Researcher: The target is the copper resistance protein CopZ from Longimonas. The site spans an acidic helix and the neighbouring strands, and the binder is a 90-residue minibinder.

Target: MATQPLTLLIDGMNCNHCVQAVTDALADLDGVDVGTVSIGEAQIHFDADDAAYDALFSAIDDAGFDLVSVEAR

Starting binder: SSPKERKVRALIRILRRFVREIRDDLDDDDAEEIEEIIDKLEEIAKRPSKNFAREILKYMSKLYKIFRKYPKHKREFIRILKEVIIALIA

This is the structural model for those sequences.
Amino acid sequence: MATQPLTLLIDGMNCNHCVQAVTDALADLDGVDVGTVSIGEAQIHFDADDAAYDALFSAIDDAGFDLVSVEAR
Amino acid sequence: SSPKERKVRALIRILRRFVREIRDDLDDDDAEEIEEIIDKLEEIAKRPSKNFAREILKYMSKLYKIFRKYPKHKREFIRILKEVIIALIA
Repeated sequence: MATQPLTLLIDGMNCNHCVQAVTDALADLDGVDVGTVSIGEAQIHFDADDAAYDALFSAIDDAGFDLVSVEAR
Repeated sequence: SSPKERKVRALIRILRRFVREIRDDLDDDDAEEIEEIIDKLEEIAKRPSKNFAREILKYMSKLYKIFRKYPKHKREFIRILKEVIIALIA
């Protein structure tokens, strides 16, 4: 029920194609609402269970990037 | 140290114990890399900086990439990863 507003800092996302790739990957995830994605940063609302954490890290890894910070908003 | 820092240190100890329990299932090169990453996590937790949360998550993300190769054990790693993230954002 409780979605968590999170800011993700993503290393390696340093171009517009990278931003689009992350946006597309995150948008495909159940339980994730994608807000703003820009160079190095993604804002999401996240339904925080174990499977959602796996899916989040997997999507960022599959896109070729590294999640280096998570901040609650 | 803060409650966040103490929680993360405890989780790193749990992580090392978990890795040692599954050591026989890990490739030697992966096991060595995992131990080096956990050493870095312990160093960070011992002397936390302004970048504590970022540094912890950086190395946890490196572990995730390795554990993708081990689906049998990835589930427990994800449980530990989740607890670390919860501690970092609390």

Modeller: The structures are predictions, and every binding verdict comes from scoring their interfaces rather than from measurement. The binder's third and fourth helices face the site.

Researcher: Binder L57, in helix 3, rests against target F57 and L67 through V70, while K74, in helix 4, forms a salt bridge with target D54. If L57I+K74L were made, would binding suffer?

Modeller: Yes, predicted binding suffers badly, and no reliable complex emerges. Leucine cannot keep the salt bridge and isoleucine reshapes the packing, so either could be responsible.

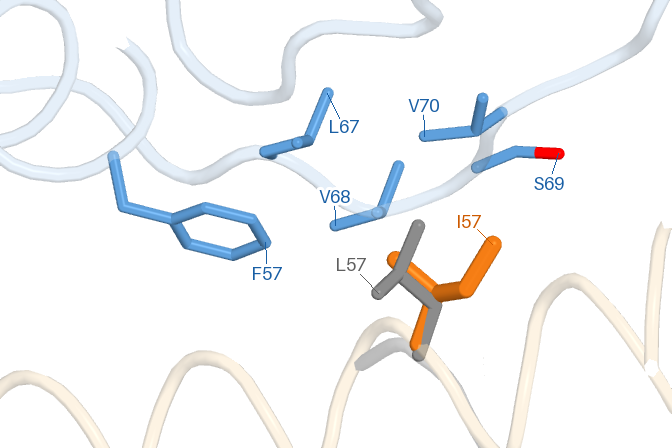
L57I near target F57 and L67 through V70, overlaid on the earlier pose, with the old side chain gray, the new orange and target residues blue. These views use one predicted model apiece and draw its polar contacts as dashes; some don't hold up in repeat predictions, and the text doesn't count them.

Researcher: In helix 3, binder Y64 hydrogen-bonds to target D54 and the helix backbone, and lies against F57 and S58. Binder R68 hydrogen-bonds to target S58 and pairs with D61 and D62. Does Y64F+R68Y weaken the hold?

Modeller: Yes, the predicted hold is much weaker, with no trustworthy placement. Losing both a hydroxyl and a positive charge probably costs too much polar pairing along the acidic helix.

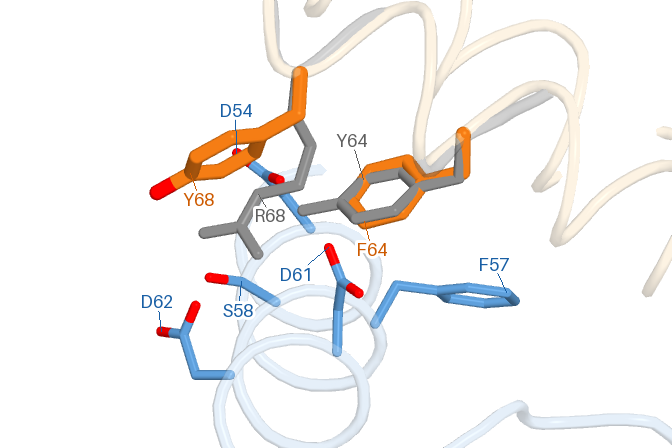
Y64F+R68Y overlaid on the earlier pose, beside target D54, F57, S58, D61 and D62.

Researcher: Binder I86, in helix 4, only grazes target Y53. Predict which way I86E shifts affinity.

Modeller: Upward; affinity likely rises, and this becomes the current lead. E86 just brushes target A48 and Y53, while binder K82 loses its salt bridge to target D50 and touches D49. These contacts don't explain the gain.

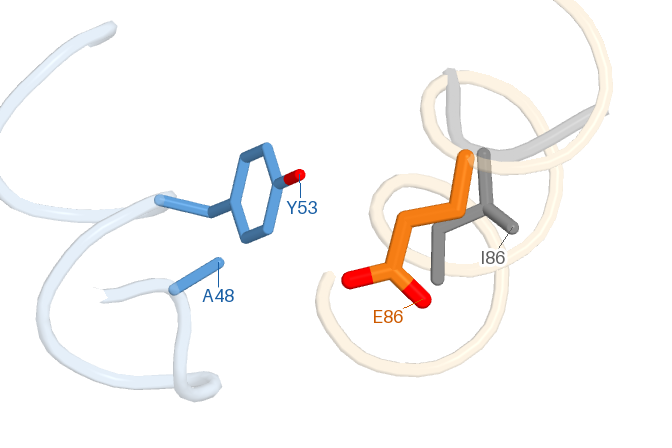
I86E beside target A48 and Y53.

Researcher: Binder L57 sits on target F57 and V68 through V70, and Y64 still hydrogen-bonds to the acidic helix. How is binding affected by L57M+Y64N?

Modeller: Very negatively, in the prediction, and the binder's position becomes uncertain. Asparagine probably cannot match tyrosine's reach or ring packing, though the flexible methionine may contribute.

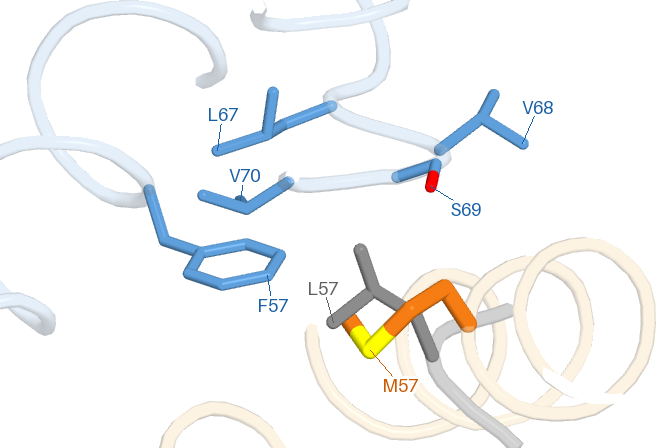
L57M beside target F57 and L67 through V70.

Researcher: Binder R54, in helix 3, now hardly meets target V68, while R68 engages target S58, D61 and D62. Does R54K+R68G outperform the current lead?

Modeller: No, it is predicted to underperform severely, without a dependable pose. I suspect the glycine, which removes the salt bridges and can destabilize a helix, but it isn't isolated.

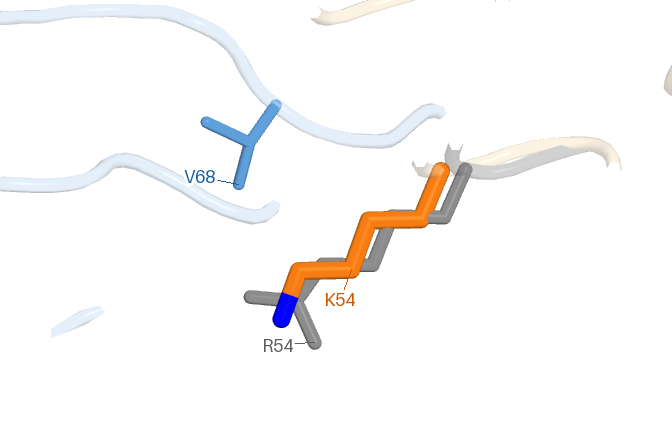
R54K beside target V68.

Researcher: Binder K65, in helix 3, pairs with target D61 and D66. I85, in helix 4, contacts target Y53, F57 and V70. Would binding suffer with K65N+I85V?

Modeller: Yes, modelled binding suffers greatly, and no convincing complex forms. Asparagine lacks the charge those aspartates attract, and valine offers the hydrophobic patch less surface. Both could matter.

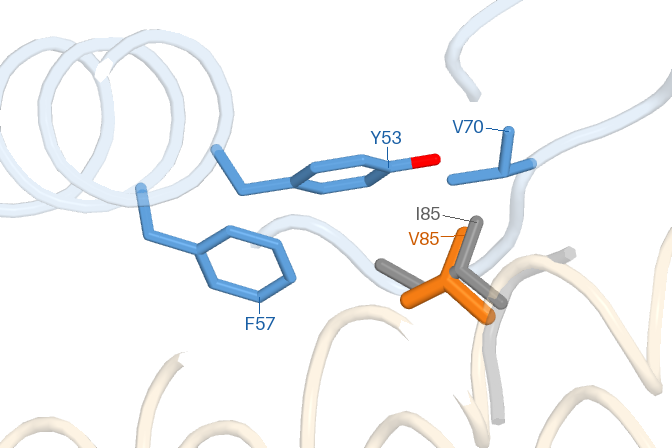
I85V beside target Y53, F57 and V70.

Researcher: Binder L57 touches target F57 and V68 through V70, and K82, in helix 4, lies against target D49, D50 and Y53. Does L57V+K82A loosen the hold?

Modeller: No, the predicted hold becomes firmer, and both changes enter the current lead. V57 keeps target V68 and S69, and A82 keeps D50 and Y53. Binder E86 now hydrogen-bonds to target Y53 and leans on it, although I85 loses target F57. Smaller side chains may let the helices settle differently, but neither change can claim the credit alone.

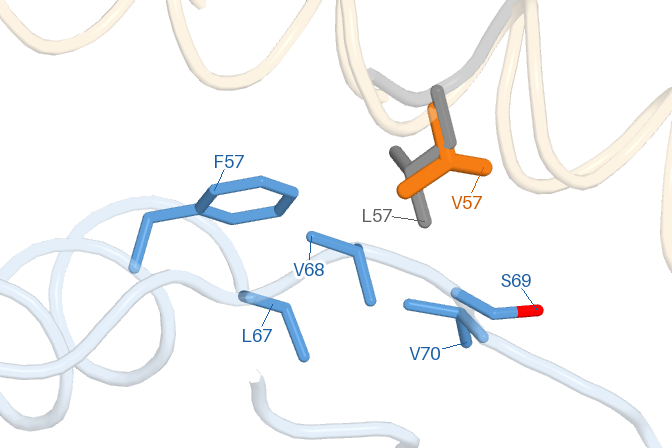
L57V beside target F57 and L67 through V70.

Researcher: Binder V57 rests on target V68 and S69, and S61, also in helix 3, hydrogen-bonds to the backbone of target L67. Which way does V57R+S61A move affinity?

Modeller: Downward; affinity likely drops sharply, and the pose is unreliable. Alanine has no hydroxyl for that bond, and arginine may be too long and polar for the largely hydrophobic strand.

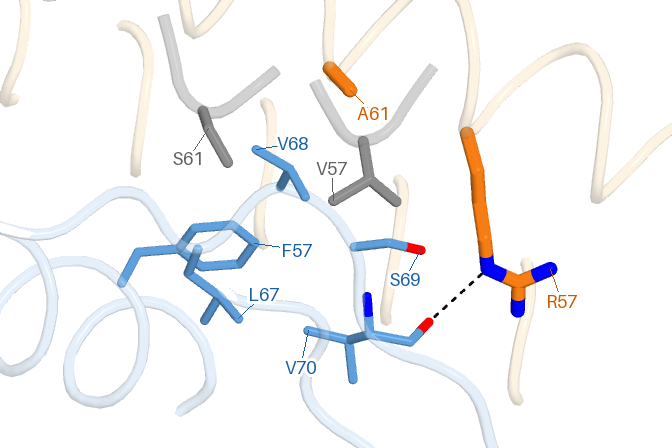
V57R+S61A beside target F57 and L67 through V70.

Researcher: Binder R68 pairs with target D61 and D62, and L81, in helix 4, sits against target F57. What does R68Y+L81E do to binding?

Modeller: It is expected to harm binding greatly, leaving no credible placement. The mutant loses a positive charge beside aspartates and puts a negative one against an aromatic ring, both plausible penalties.

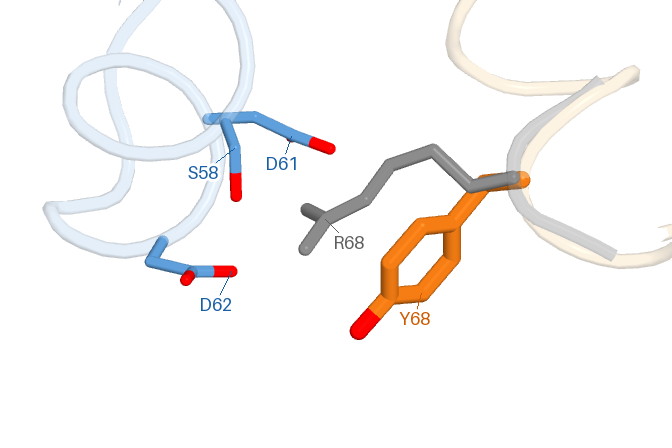
R68Y overlaid on the earlier pose, beside target S58, D61 and D62.

Researcher: Binder I78, in helix 4, lies against target D50 and D54. Does I78V beat the current lead?

Modeller: No, they are predicted to perform alike, so the lead stays. Valine touches the same aspartates, suggesting that isoleucine's extra carbon adds little.

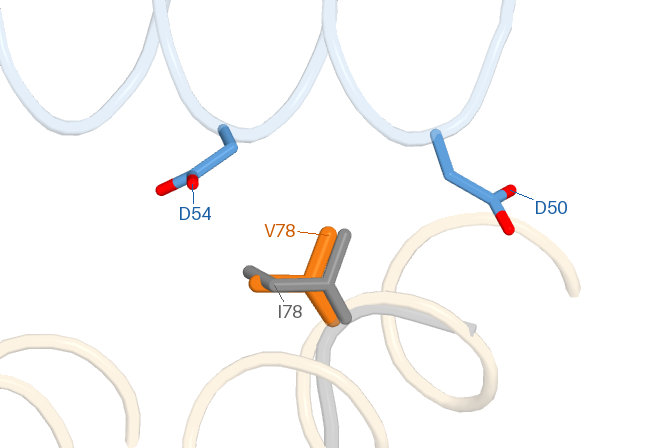
I78V beside target D50 and D54.

Researcher: With binder I78 still on those aspartates and L81 on target F57, would I78R+L81T hurt binding?

Modeller: Yes, severely in the prediction, with no well-defined complex. Arginine might suit the acids in charge yet crowd them, and threonine probably covers target F57 less well than leucine.

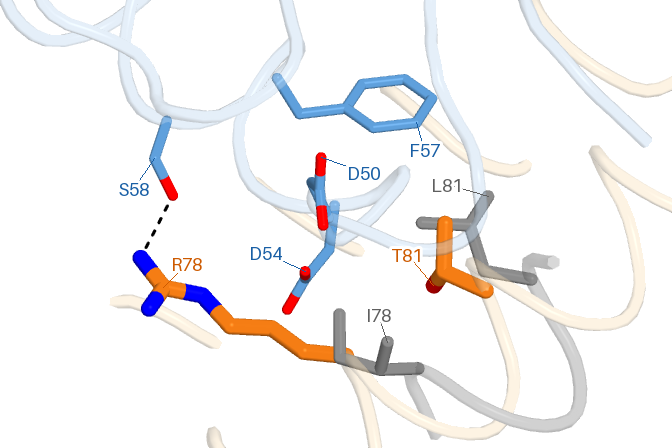
I78R+L81T beside target D50, D54, F57 and S58.

Researcher: Binder V57 contacts target V68 and S69, while I85 contacts target Y53 and V70. Does V57F+I85M reduce the hold?

Modeller: Yes, the predicted hold is reduced. The new phenylalanine reaches target F57 and L67 through V70, and M85 keeps the isoleucine's partners. Broader contact need not mean a better fit: the ring's bulk or methionine's flexibility may carry a cost.

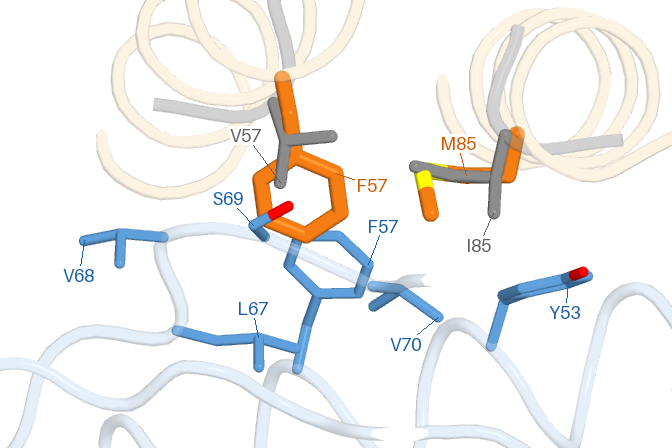
V57F+I85M beside target Y53, F57 and L67 through V70.

Researcher: Binder I78 touches target D50 and D54, and its neighbour R79 only skims D50. Predict the direction for I78V+R79H.

Modeller: Upward; affinity likely rises, and the current lead takes both changes. V78 keeps its partners, while H79 lies against target D50 and hydrogen-bonds to it. Since I78V alone is about neutral, histidine probably supplies the gain, its compact ring placing a donor within reach of the carboxylate.

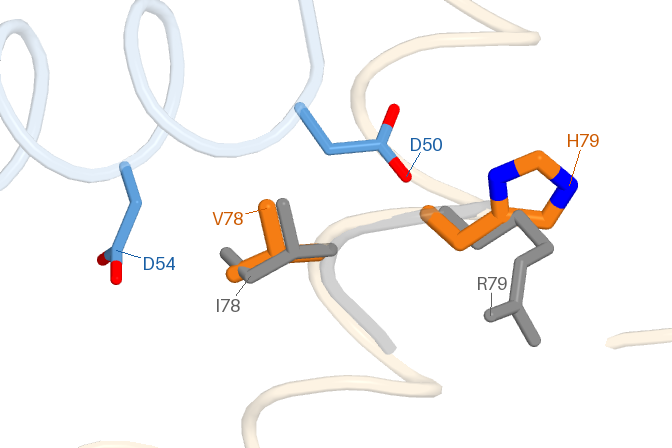
I78V+R79H beside target D50 and D54.

Researcher: Binder K65 pairs with target D61 and D66 and hydrogen-bonds to the backbone of target F65. Binder A82 sits against target D50 and Y53. How does K65N+A82L affect binding?

Modeller: Very negatively, by prediction, and no pose is dependable. Both mutants containing K65N fare badly, which points toward the lost charge, though leucine may also crowd the target helix.

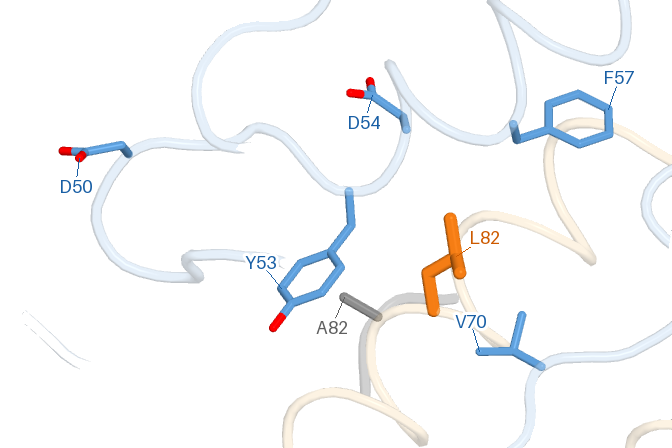
A82L beside target D50, Y53, D54, F57 and V70.

Researcher: Binder K74 pairs with target D54, and I89, near the end of helix 4, touches target V70 and E71. Does K74R+I89L outperform the current lead?

Modeller: No, predicted binding is about equal, and neither change is kept. R74 preserves the salt bridge, while L89 additionally reaches target L6 and A72. Both retain the original chemistry, which probably explains the tolerance.

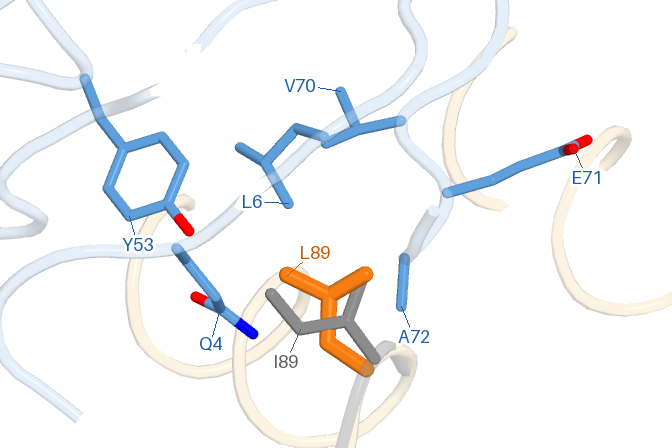
I89L beside target Q4, L6, Y53 and V70 through A72.

Researcher: Binder K58, in helix 3, has only a glancing contact with target V68. Would K58A make binding suffer?

Modeller: No, predicted binding holds steady, and the lead is unchanged. A58 settles against target V68, and binder K65 adds packing against target D61. The lysine at binder position 58 seems dispensable.

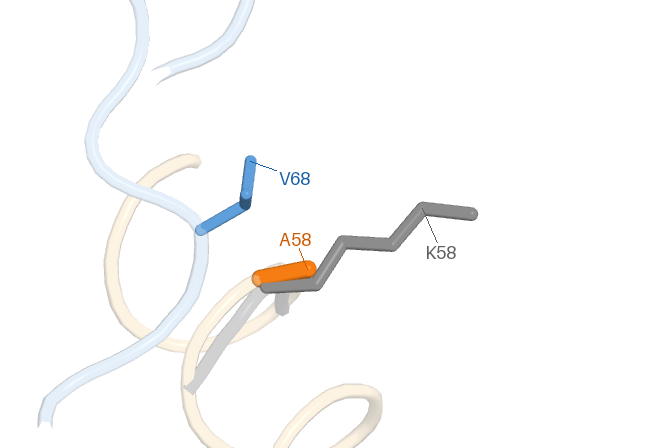
K58A beside target V68.

Researcher: Binder V78 rests on target D50 and D54, and L81 on target F57. Does V78H+L81R weaken the hold?

Modeller: Yes, the predicted hold is far weaker, with no reliable arrangement. Every polar replacement of L81 so far accompanies a steep drop, suggesting that target F57 needs a hydrophobic partner. The bulkier histidine could also interfere.

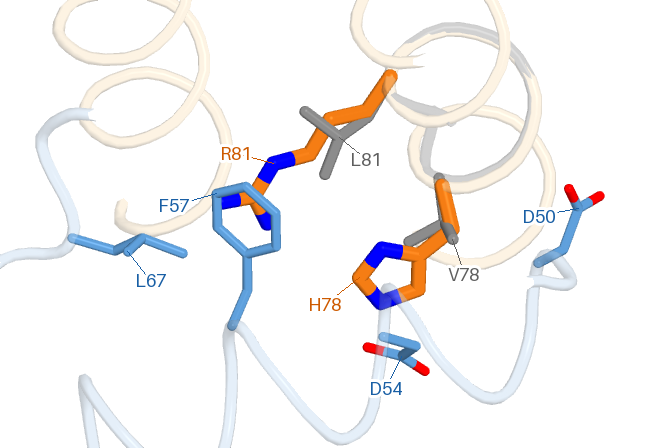
V78H+L81R overlaid on the earlier pose, beside target D50, D54, F57 and L67.

Researcher: In helix 3, binder A53 has no consistent target contact, and S61 hydrogen-bonds to the backbone of target L67. Which way does A53N+S61T shift affinity?

Modeller: Upward; affinity likely rises, making this the current lead. N53 still lacks a consistent partner, and T61 keeps the backbone bond. Binder V57 gains packing against target L67, K65 against target D61, and I85 against target F57. Threonine's added methyl may adjust the seating, though an indirect effect of asparagine remains possible.

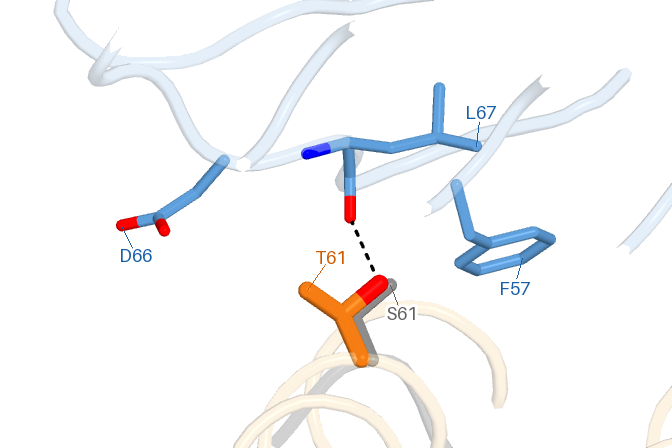
S61T beside target F57, D66 and L67.

Researcher: Which design is best overall?

Modeller: That one, which carries A53N+L57V+S61T+I78V+R79H+K82A+I86E. Its interface is confidently modelled, and its predicted binding is far better than the starting binder's.

Final binder: SSPKERKVRALIRILRRFVREIRDDLDDDDAEEIEEIIDKLEEIAKRPSKNFNREIVKYMTKLYKIFRKYPKHKREFVHILAEVIEALIA

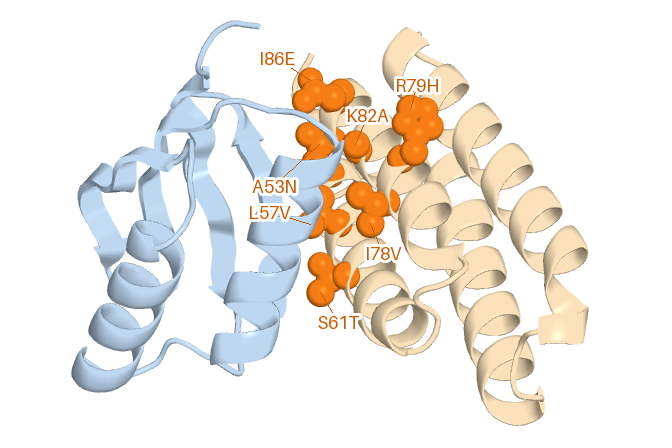
The final complex, with the target pale blue, the binder pale orange and side chains that differ from the start as orange spheres.

Researcher: What does this target want from a binder?

Modeller: The predictions favor a hydrophobic centre bordered by polar partners. Binder L81, I85 and I89 cover target Y53, F57 and V70, with leucine also tolerated at 89. Along the target strand, they favor a compact valine at binder position 57 and a hydroxyl at 61, preferably threonine in this setting, for the backbone of target L67.

On the acidic side, they favor binder Y64 for its ring and hydroxyl, and positive charges at 65, 68 and 74 for target D54, D61, D62 and D66. Near target D50 and Y53, they favor valine or isoleucine at binder position 78, histidine at 79, alanine at 82 and glutamate at 86.

They argue against removing those charges or hydroxyls, placing polar residues at binder position 81, or adding bulk at 57 and 78. Most of that evidence comes from paired changes, so each position's individual share remains an inference.